# Tuning a minibinder against an organic solvent tolerance-like domain

The target is an organic solvent tolerance-like N-terminal domain-containing protein from Pseudomonadota, and the binder is a 79-residue miniprotein.

Target sequence: MQSIAKRGFFFGLIGLCLFANAQSVCQKKSGEMICGPGEVDTMGASGVFKATETQFKKRLVVKGQAIMTNCRVNEMKVFGQALLSESYILGKTNIHGHLDAINTQFKKSVAVQSDQLRARGSSFTDLVISTTKASSLVELLDNTVVTGDIVFRGQPGTVLLSGGSRVTGKIINGKQQ

Starting binder: DEILLANENFVLYEDEDGDIFVSVFKNGKLIAMFQFSEKEYEKFIRNYEEDPEIADLSPEEYEEYFSEIFESSYEEEEQ

Modelled complex:
């Protein structure tokens, strides 16, 4: 049964779906998952995940490295590293690891479990940083705005503001430098 | 690609590199896709064999079900 699909016989719907995946929004290429342009409701990927001009209408979960440009995402969770550029995250964001955001808007809360976060030209509402390390550093560069609070859970943290960046709310369990 | 298990609403398959994927379809349109580890694959297969109701899930129910398997990853427990 398993080898039948490789010999060119597919059930009609199954065969069409595999062909549609070759022309679909997401395909695996050279060991990496590459998406876009297009849309899909929910995606769960492992390893290196790259997306350009893609909409994830419900949920995106990446175990590994997410590199995304000009994407729209409702809810996002990354176990590892997230590099987001020119993107819009409409729902909650949860990063277990590192977040680097460039010209990206986060419309709901962002939680990061790391000792550092870096953002450039980006906007946030509430931002929560959790770490077991001795201290945390949040770098907000190039007109990055946090309209809500920055909360450091556990160890205290430091917020560096440059390039016209600002925090409208409070910095809880941390200090601005 | 090699189909490992399928019905009208999902296809579980293995690519040429041995990576395992499950894709969920509604009315012929791909709505969700997950790259399963071997442990997630084995958990799904065990559940499918033990619970006949899993074969009857709607596309949206498969989307949530596979999401839960993917996100409940014991890989987080491995550190």
């Amino acid at each position: 049964m398993q080898s039948i699909a490789k010999r060119g016989f597919f059930f009609g719907l199954i065969g069409l779906c595999l062909f549609a995946n070759a022309q679909s929004v997401c395909q695996k290429k050279s060991g990496e998952m590459i998406c876009g342009p297009g849309e899909v409701d929910t995606m769960g990927a492992s390893g290196v995940f790259k997306a350009t001009e893609t909409q994830f209408k419900k949920r995106l979960v990446v175990k590994g490295q997410a590199i995304m440009t000009n994407c729209r995402v409702n809810e996002m969770k990354v176990f590892g590293q997230a590099l987001l550029s020119e993107s819009y995250i409409l729902g909650k964001t949860n990063i277990h690891g590192h977040l680097d955001a460039i010209n990206t808007q986060f419309k709901k809360s962002v939680a990061v479990q790391s000792d550092q976060l870096r953002a450039r030209g980006s906007s946030f509402t509430d931002l929560v940083i959790s770490t077991t390390k001795a201290s945390s550093l949040v770098e907000l560069l190039d007109n990055t705005v946090v309209t809500g609070d920055i909360v450091f859970r556990g160890q205290p943290g430091t917020v560096l503001l440059s390039g016209g960046s600002r925090v409208t709310g409070k910095i809880i369990n941390g200090k601005q430098q | 690609d090699e189909i490992l298990l399928a019905n009208e609403n999902f296809v579980l398959y293995e690519d040429e590199d041995g990576d395992i994927f499950v894709s969920v379809f509604k009315n012929g349109k791909l709505i969700a896709m997950f790259q399963f580890s071997e442990k997630e694959y084995e958990k799904f297969i065990r559940n499918y064999e033990e619970d006949p109701e899993i074969a009857d899930l709607s596309p949206e129910e498969y989307e949530e079900y596979f999401s839960e398997i993917f996100e409940s990853s014991y890989e987080e427990e491995e550190q």

The binder's fourth strand pairs with the target's Asp41, Thr42 and Gly44 through backbone hydrogen bonds. Its third helix lies across the neighboring sheet, reaching the target's Lys58, Arg59, Val61, Lys63 and Lys77. Off to one side, the binder's Asp15, Asp17 and Asp19 gather around the target's Lys28.

All structures and binding effects here are computed, and none has been tested experimentally. Each variant is built on the best design so far, which we call the reference.

## E75T

The binder's Glu75, in helix 3, has no lasting contact with the target. Suppose someone claims E75T makes a better binder: would you agree?

The prediction disagrees, rating it about equal. Threonine doesn't engage the target either.

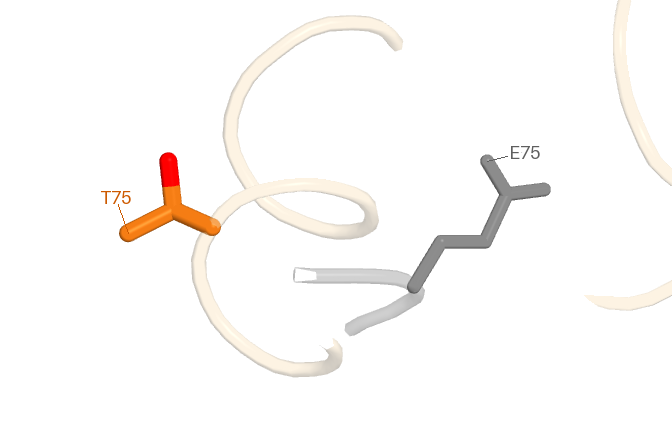
E75T, with the old binder overlaid on the new pose, the old side chain gray and the new one orange; target residues would be blue, but none is near enough. These views use one predicted model apiece and draw its polar contacts as dashes; only those that persist from model to model count as bonds in the text.

## D17G

The binder's loop residue Asp17 forms a salt bridge with the target's Lys28. Would you call D17G stronger or weaker?

Neither: predicted binding is comparable. Glycine gives up the contact, and the binder's Asp15 loses its bridge too. Asp19 remains, so the acidic cluster may have charge to spare.

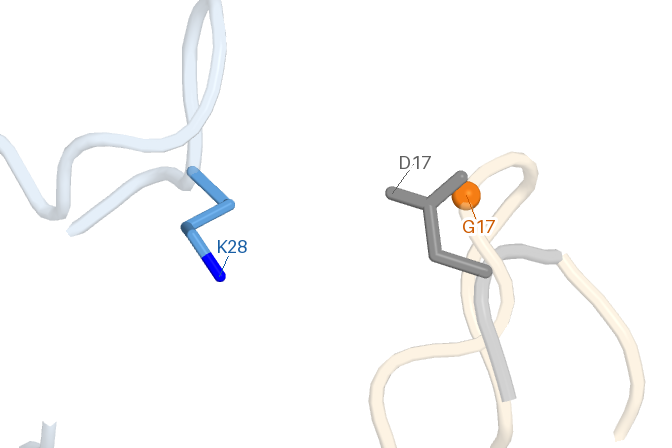
D17G beside the target's Lys28.

## A32G/Q35K

In the binder's strand 4, Ala32 rests against the target's Thr42, and Gln35 shares a backbone hydrogen bond with the target's Gly44. Does A32G/Q35K make a better binder?

No, it is predicted to be far worse, and no reliable bound structure emerges. Glycine could loosen the pairing strand, while lysine adds positive charge near an already basic surface. Either or both could be responsible.

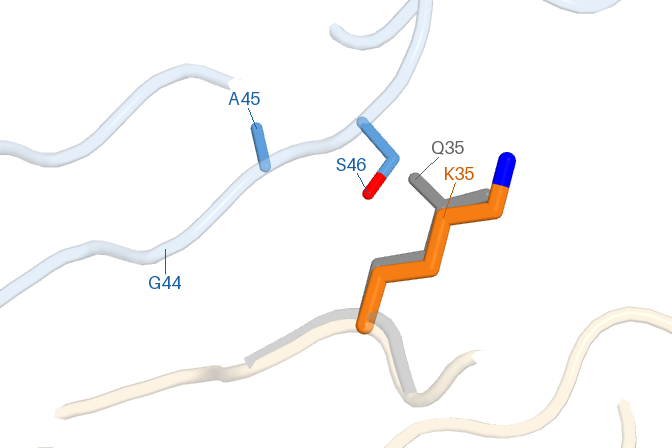
Q35K, overlaid on the earlier design's pose, near the target's Gly44, Ala45 and Ser46.

## E71H/E76H

In the binder's helix 3, Glu71 bridges to the target's Arg59 and Lys77 and touches Val61, while Glu76 has no steady partner. How does E71H/E76H affect the bound state?

The model destabilizes it greatly. His71 hydrogen-bonds to Lys77 and touches Phe79, but the salt bridges at this position are gone, and His76 contacts nothing. Losing Glu71's charge is the likeliest cause, though the paired mutations leave that unproven.

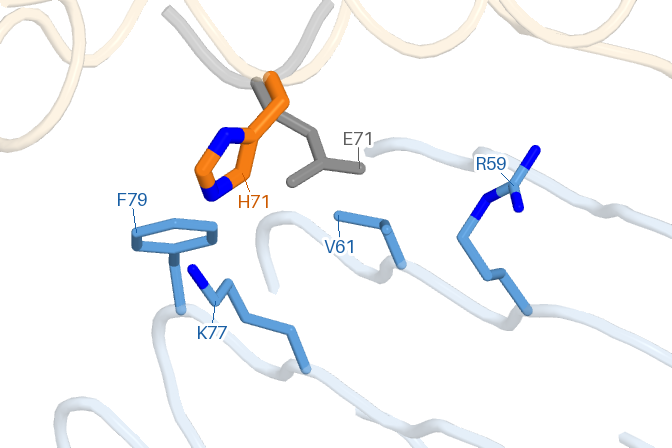
E71H among the target's Arg59, Val61, Lys77 and Phe79.

## D19Q

Asp19, in the binder's strand 3, also pairs with the target's Lys28. Does D19Q improve the fit?

No, predicted binding is essentially unchanged. Glutamine still leans on Lys28, and the neighboring aspartates probably supply enough charge.

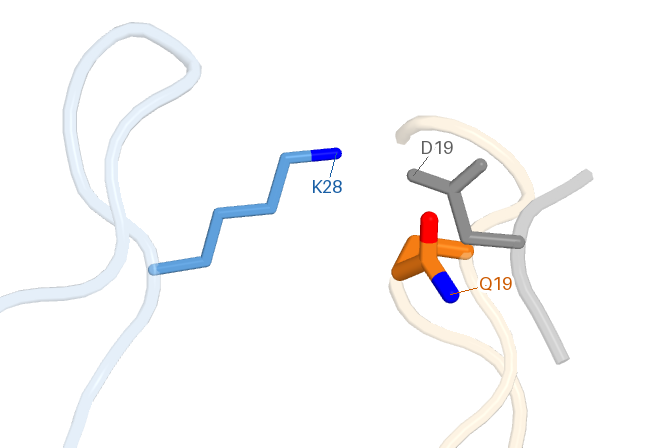
D19Q next to the target's Lys28.

## D1E/E2A

Asp1 and Glu2, at the binder's N-terminus, have no consistent target contacts. Is D1E/E2A weaker or stronger?

Neither, by prediction. The pose shifts, but Glu1 only grazes the target's Phe19 and Ala2 finds no partner.

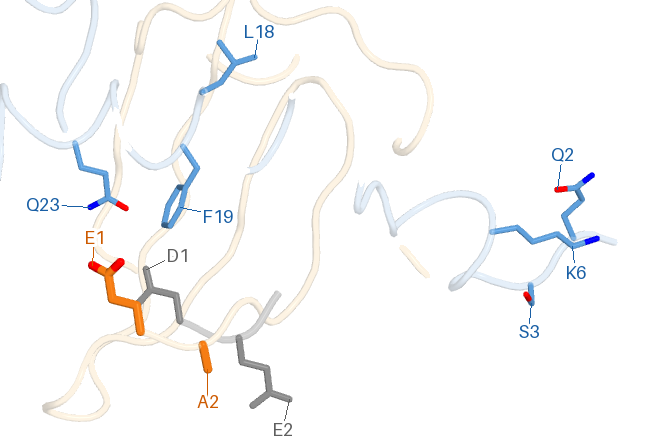
D1E/E2A near the target's Gln2, Ser3, Lys6 and Phe19.

## F25L/E63K

The binder's Phe25, in strand 3, makes no steady target contact. Its Glu63, in helix 3, hydrogen-bonds to the target's Thr42 and bridges to Lys58, while sitting near the like-charged Asp41. Would you agree that F25L/E63K beats the reference?

The model disagrees: it comes out far worse, with no trustworthy pose. A lysine at 63 might be repelled by Lys58, but shrinking Phe25 could also disturb the binder's fold.

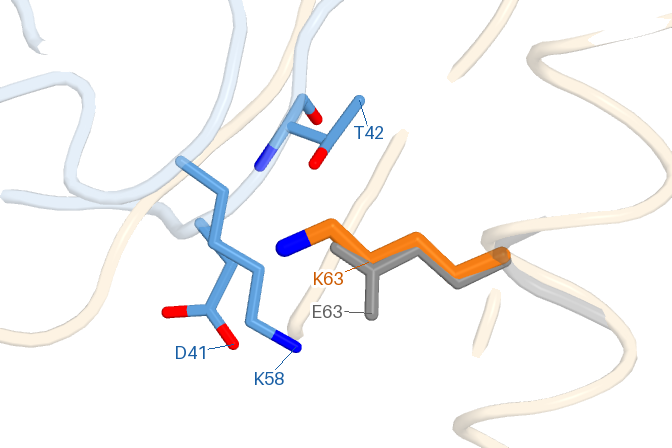
E63K, overlaid on the earlier design's pose, with the target's Asp41, Thr42 and Lys58.

## M33Q

The binder's Met33, in strand 4, makes backbone hydrogen bonds to the target's Thr42 and Gly44 and lies against Met43. Would M33Q bind more or less strongly?

Predicted binding stays comparable. Despite a shifted pose, glutamine keeps those contacts, suggesting that the backbone does most of the work here.

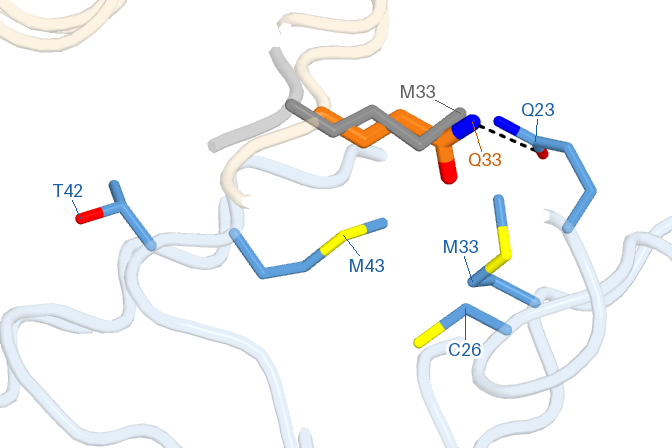
M33Q with the target's Cys26, Met33, Thr42 and Met43.

## F70I

The binder's Phe70, in helix 3, covers the target's Gly44, Ala45, Val61 and Lys63, with a backbone hydrogen bond to that lysine. Does F70I make a better binder?

No, a far worse one in the model. Isoleucine reaches only Val61, and the binder's Glu71 loses touch with Arg59 and Val61. The small Gly44 and Ala45 probably leave a hollow that a broad ring fills and a short, branched side chain cannot.

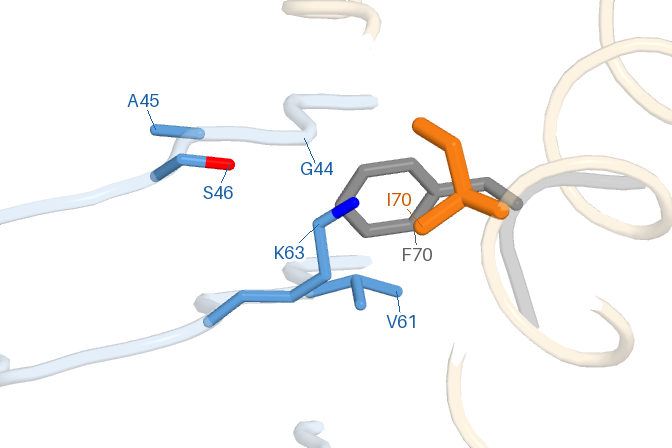
F70I over the target's Gly44, Ala45, Val61 and Lys63.

## E2N

The binder's Glu2, in strand 1, has no regular partner on the target. What does E2N do to the bound state?

Its computed stability is about the same. Asparagine finds no partner either.

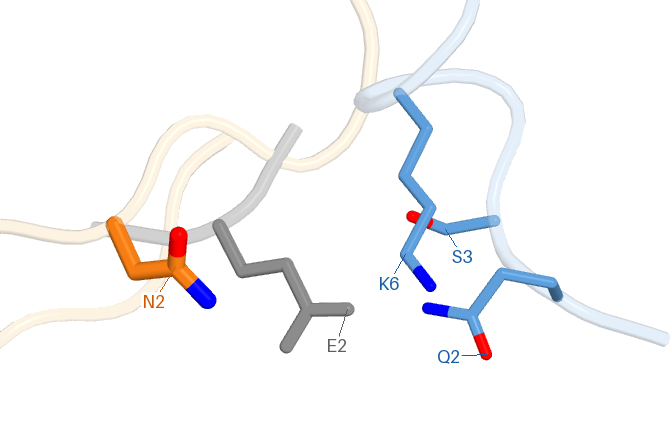
E2N near the target's Gln2, Ser3 and Lys6.

## E76M

The binder's Glu76, late in helix 3, doesn't steadily touch the target. Does E76M improve complementarity?

Not enough to change predicted binding. Methionine reaches the target's Phe79, and the binder's Glu64 and Ser67 pick up Arg59. The contacts don't explain why this brings no gain.

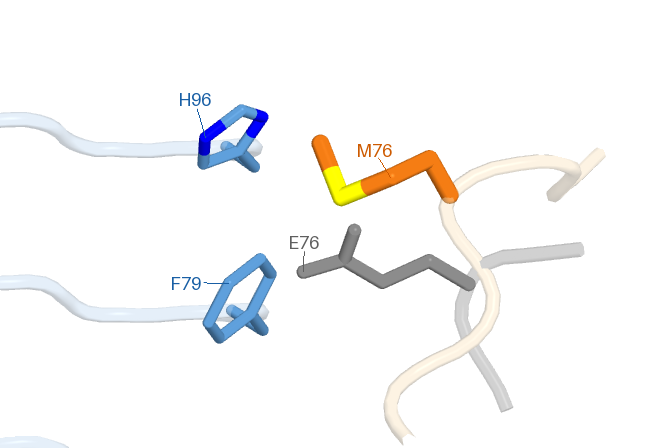
E76M beside the target's Phe79 and His96.

## D1M/Y74Q

Neither the binder's terminal Asp1 nor its Tyr74, in helix 3, holds a contact with the target. Weaker or stronger with D1M/Y74Q?

Stronger, the model predicts, and this variant becomes the reference. Met1 meets the target's Phe19, Gln74 settles against Lys63 and Phe79, and the binder's Glu78 also reaches Phe79. A slimmer residue at 74 may seat the helix better, but we can't divide the credit between the mutations.

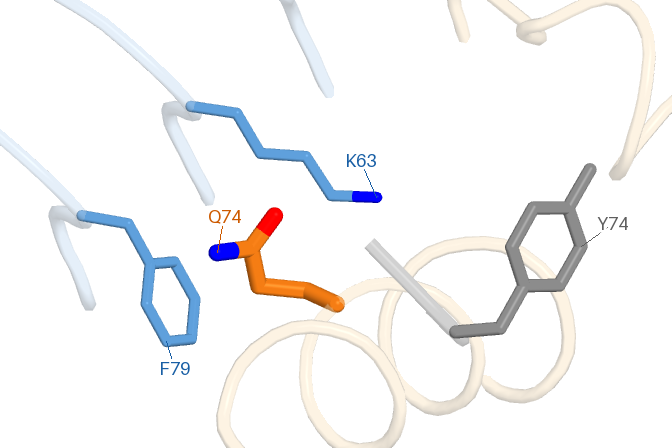
Y74Q with the target's Lys63 and Phe79, the old binder overlaid on the new pose.

## E63N

The binder's Glu63 still engages the target's Thr42 and Lys58, close to Asp41. Agree or disagree: E63N is an improvement?

Disagree; it is predicted to be about equal. The pose shifts, and asparagine hydrogen-bonds to Thr42 and Arg59. Losing the Lys58 bridge may be offset by the new bond and by relief from Asp41's repulsion.

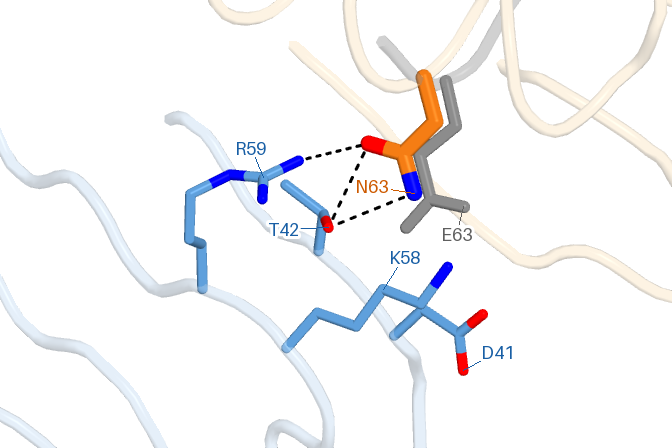
E63N among the target's Asp41, Thr42, Lys58 and Arg59.

## I31D

The binder's Ile31, in strand 4, pairs its backbone with the target's Asp41 and Thr42 and rests against Asp41. Would you expect I31D to be stronger or weaker?

Weaker, according to the model. The backbone bonds survive, but the new aspartate sits beside Asp41. Charge repulsion is a plausible cause, and aspartate also suits a strand less well than isoleucine.

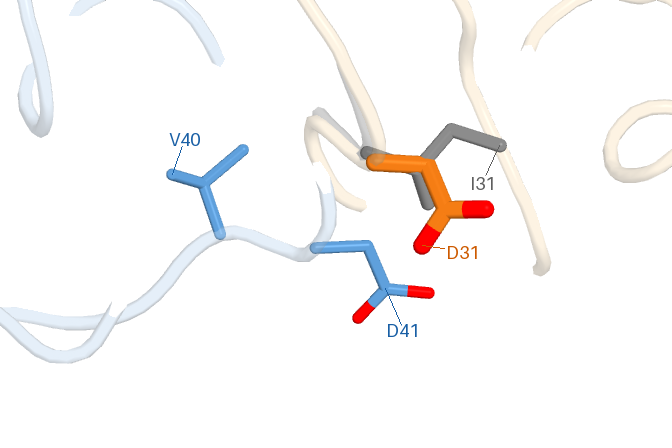
I31D beside the target's Val40 and Asp41.

## E8A/E63K

The binder's Glu8 sits in a loop with no steady target contact, while Glu63 holds the target's Thr42 and Lys58. Does E8A/E63K yield a better binder?

No, it is predicted to be far worse, with no dependable pose. Both variants containing E63K fail this way, which points toward the lysine, although it is never tested alone. Since asparagine is tolerated, the trouble is probably added positive charge near Lys58 and Arg59.

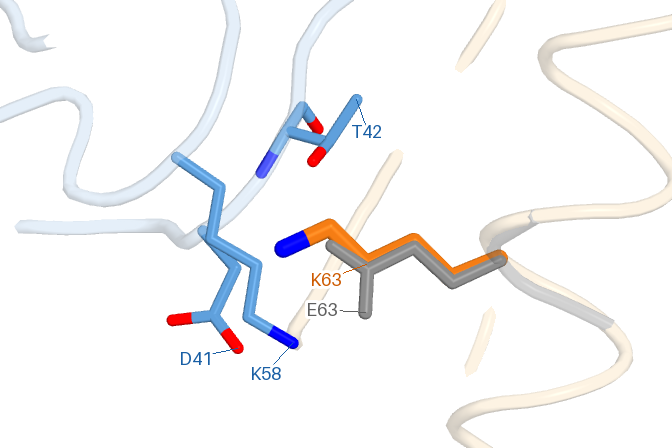
E63K from this variant, overlaid on the earlier design's pose, near the target's Asp41, Thr42 and Lys58.

## E78L

The binder's Glu78, at the end of helix 3, touches the target's Phe79. How does E78L affect the bound state?

The model leaves it about as stable. The pose shifts and leucine makes no lasting contact, so this peripheral touch seems dispensable.

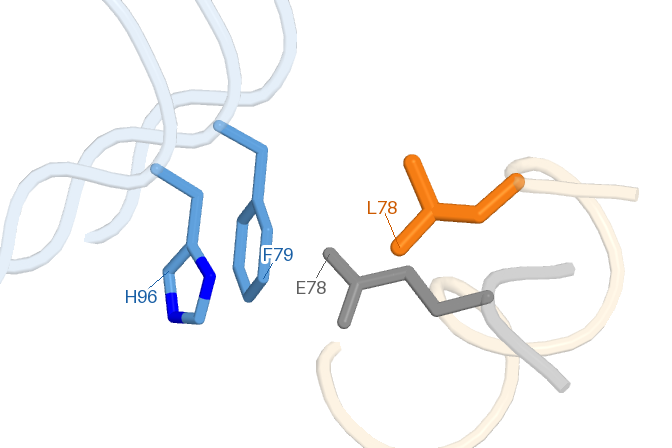
E78L near the target's Phe79 and His96.

## S67L

The binder's Ser67, in helix 3, only brushes the target's Thr42 and Arg59. Does S67L improve the fit?

Yes, predicted binding improves, and this variant becomes the reference. Leucine nestles against both residues, probably filling space beside threonine's methyl group and the nonpolar stretch of arginine's side chain.

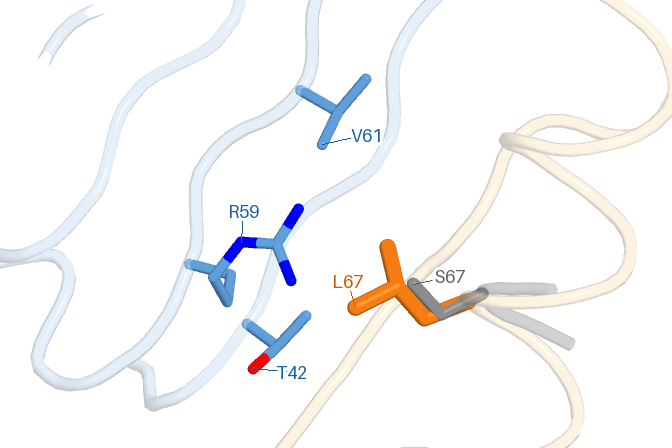
S67L with the target's Thr42, Arg59 and Val61.

## The final design

The best design carries D1M, S67L and Y74Q. It is predicted to bind far better than the start, with a confidently modeled interface. Met1's contact with the target's Phe19 does not persist in this model.

Final binder: MEILLANENFVLYEDEDGDIFVSVFKNGKLIAMFQFSEKEYEKFIRNYEEDPEIADLSPEEYEEYFLEIFESSQEEEEQ

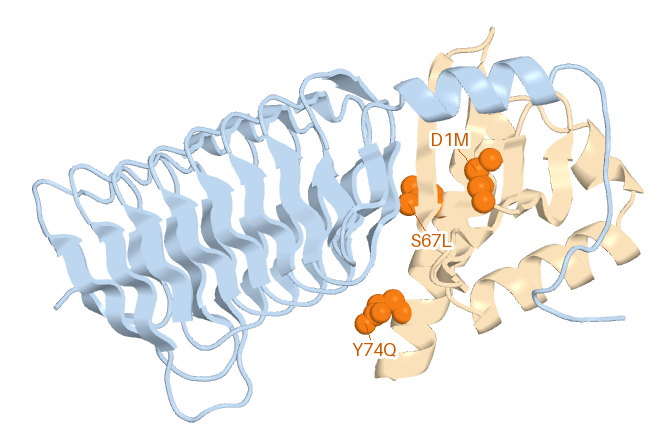
The final complex, with the target pale blue, the binder pale orange and the side chains that differ from the start as orange spheres.

## What this target wants

The predictions favor an intact binder strand at positions 31–35, paired with the target's Asp41, Thr42 and Gly44. Position 31 prefers isoleucine to an acid, while 33 accepts methionine or glutamine. The A32G/Q35K combination is best avoided.

On helix 3, they favor an aromatic ring at 70 over the target's Gly44 and Ala45, and leucine at 67 against Thr42 and Arg59. Glutamate at 71 looks worth keeping for Arg59 and Lys77. Glutamine at 74 fits against Lys63 and Phe79, though its gain comes only alongside D1M. Position 63 takes glutamate or asparagine, and lysine there is probably harmful.

The binder's edges are more forgiving in these models: Asp17 or Asp19 can be replaced individually, and positions 2, 75, 76 and 78 each tolerate change.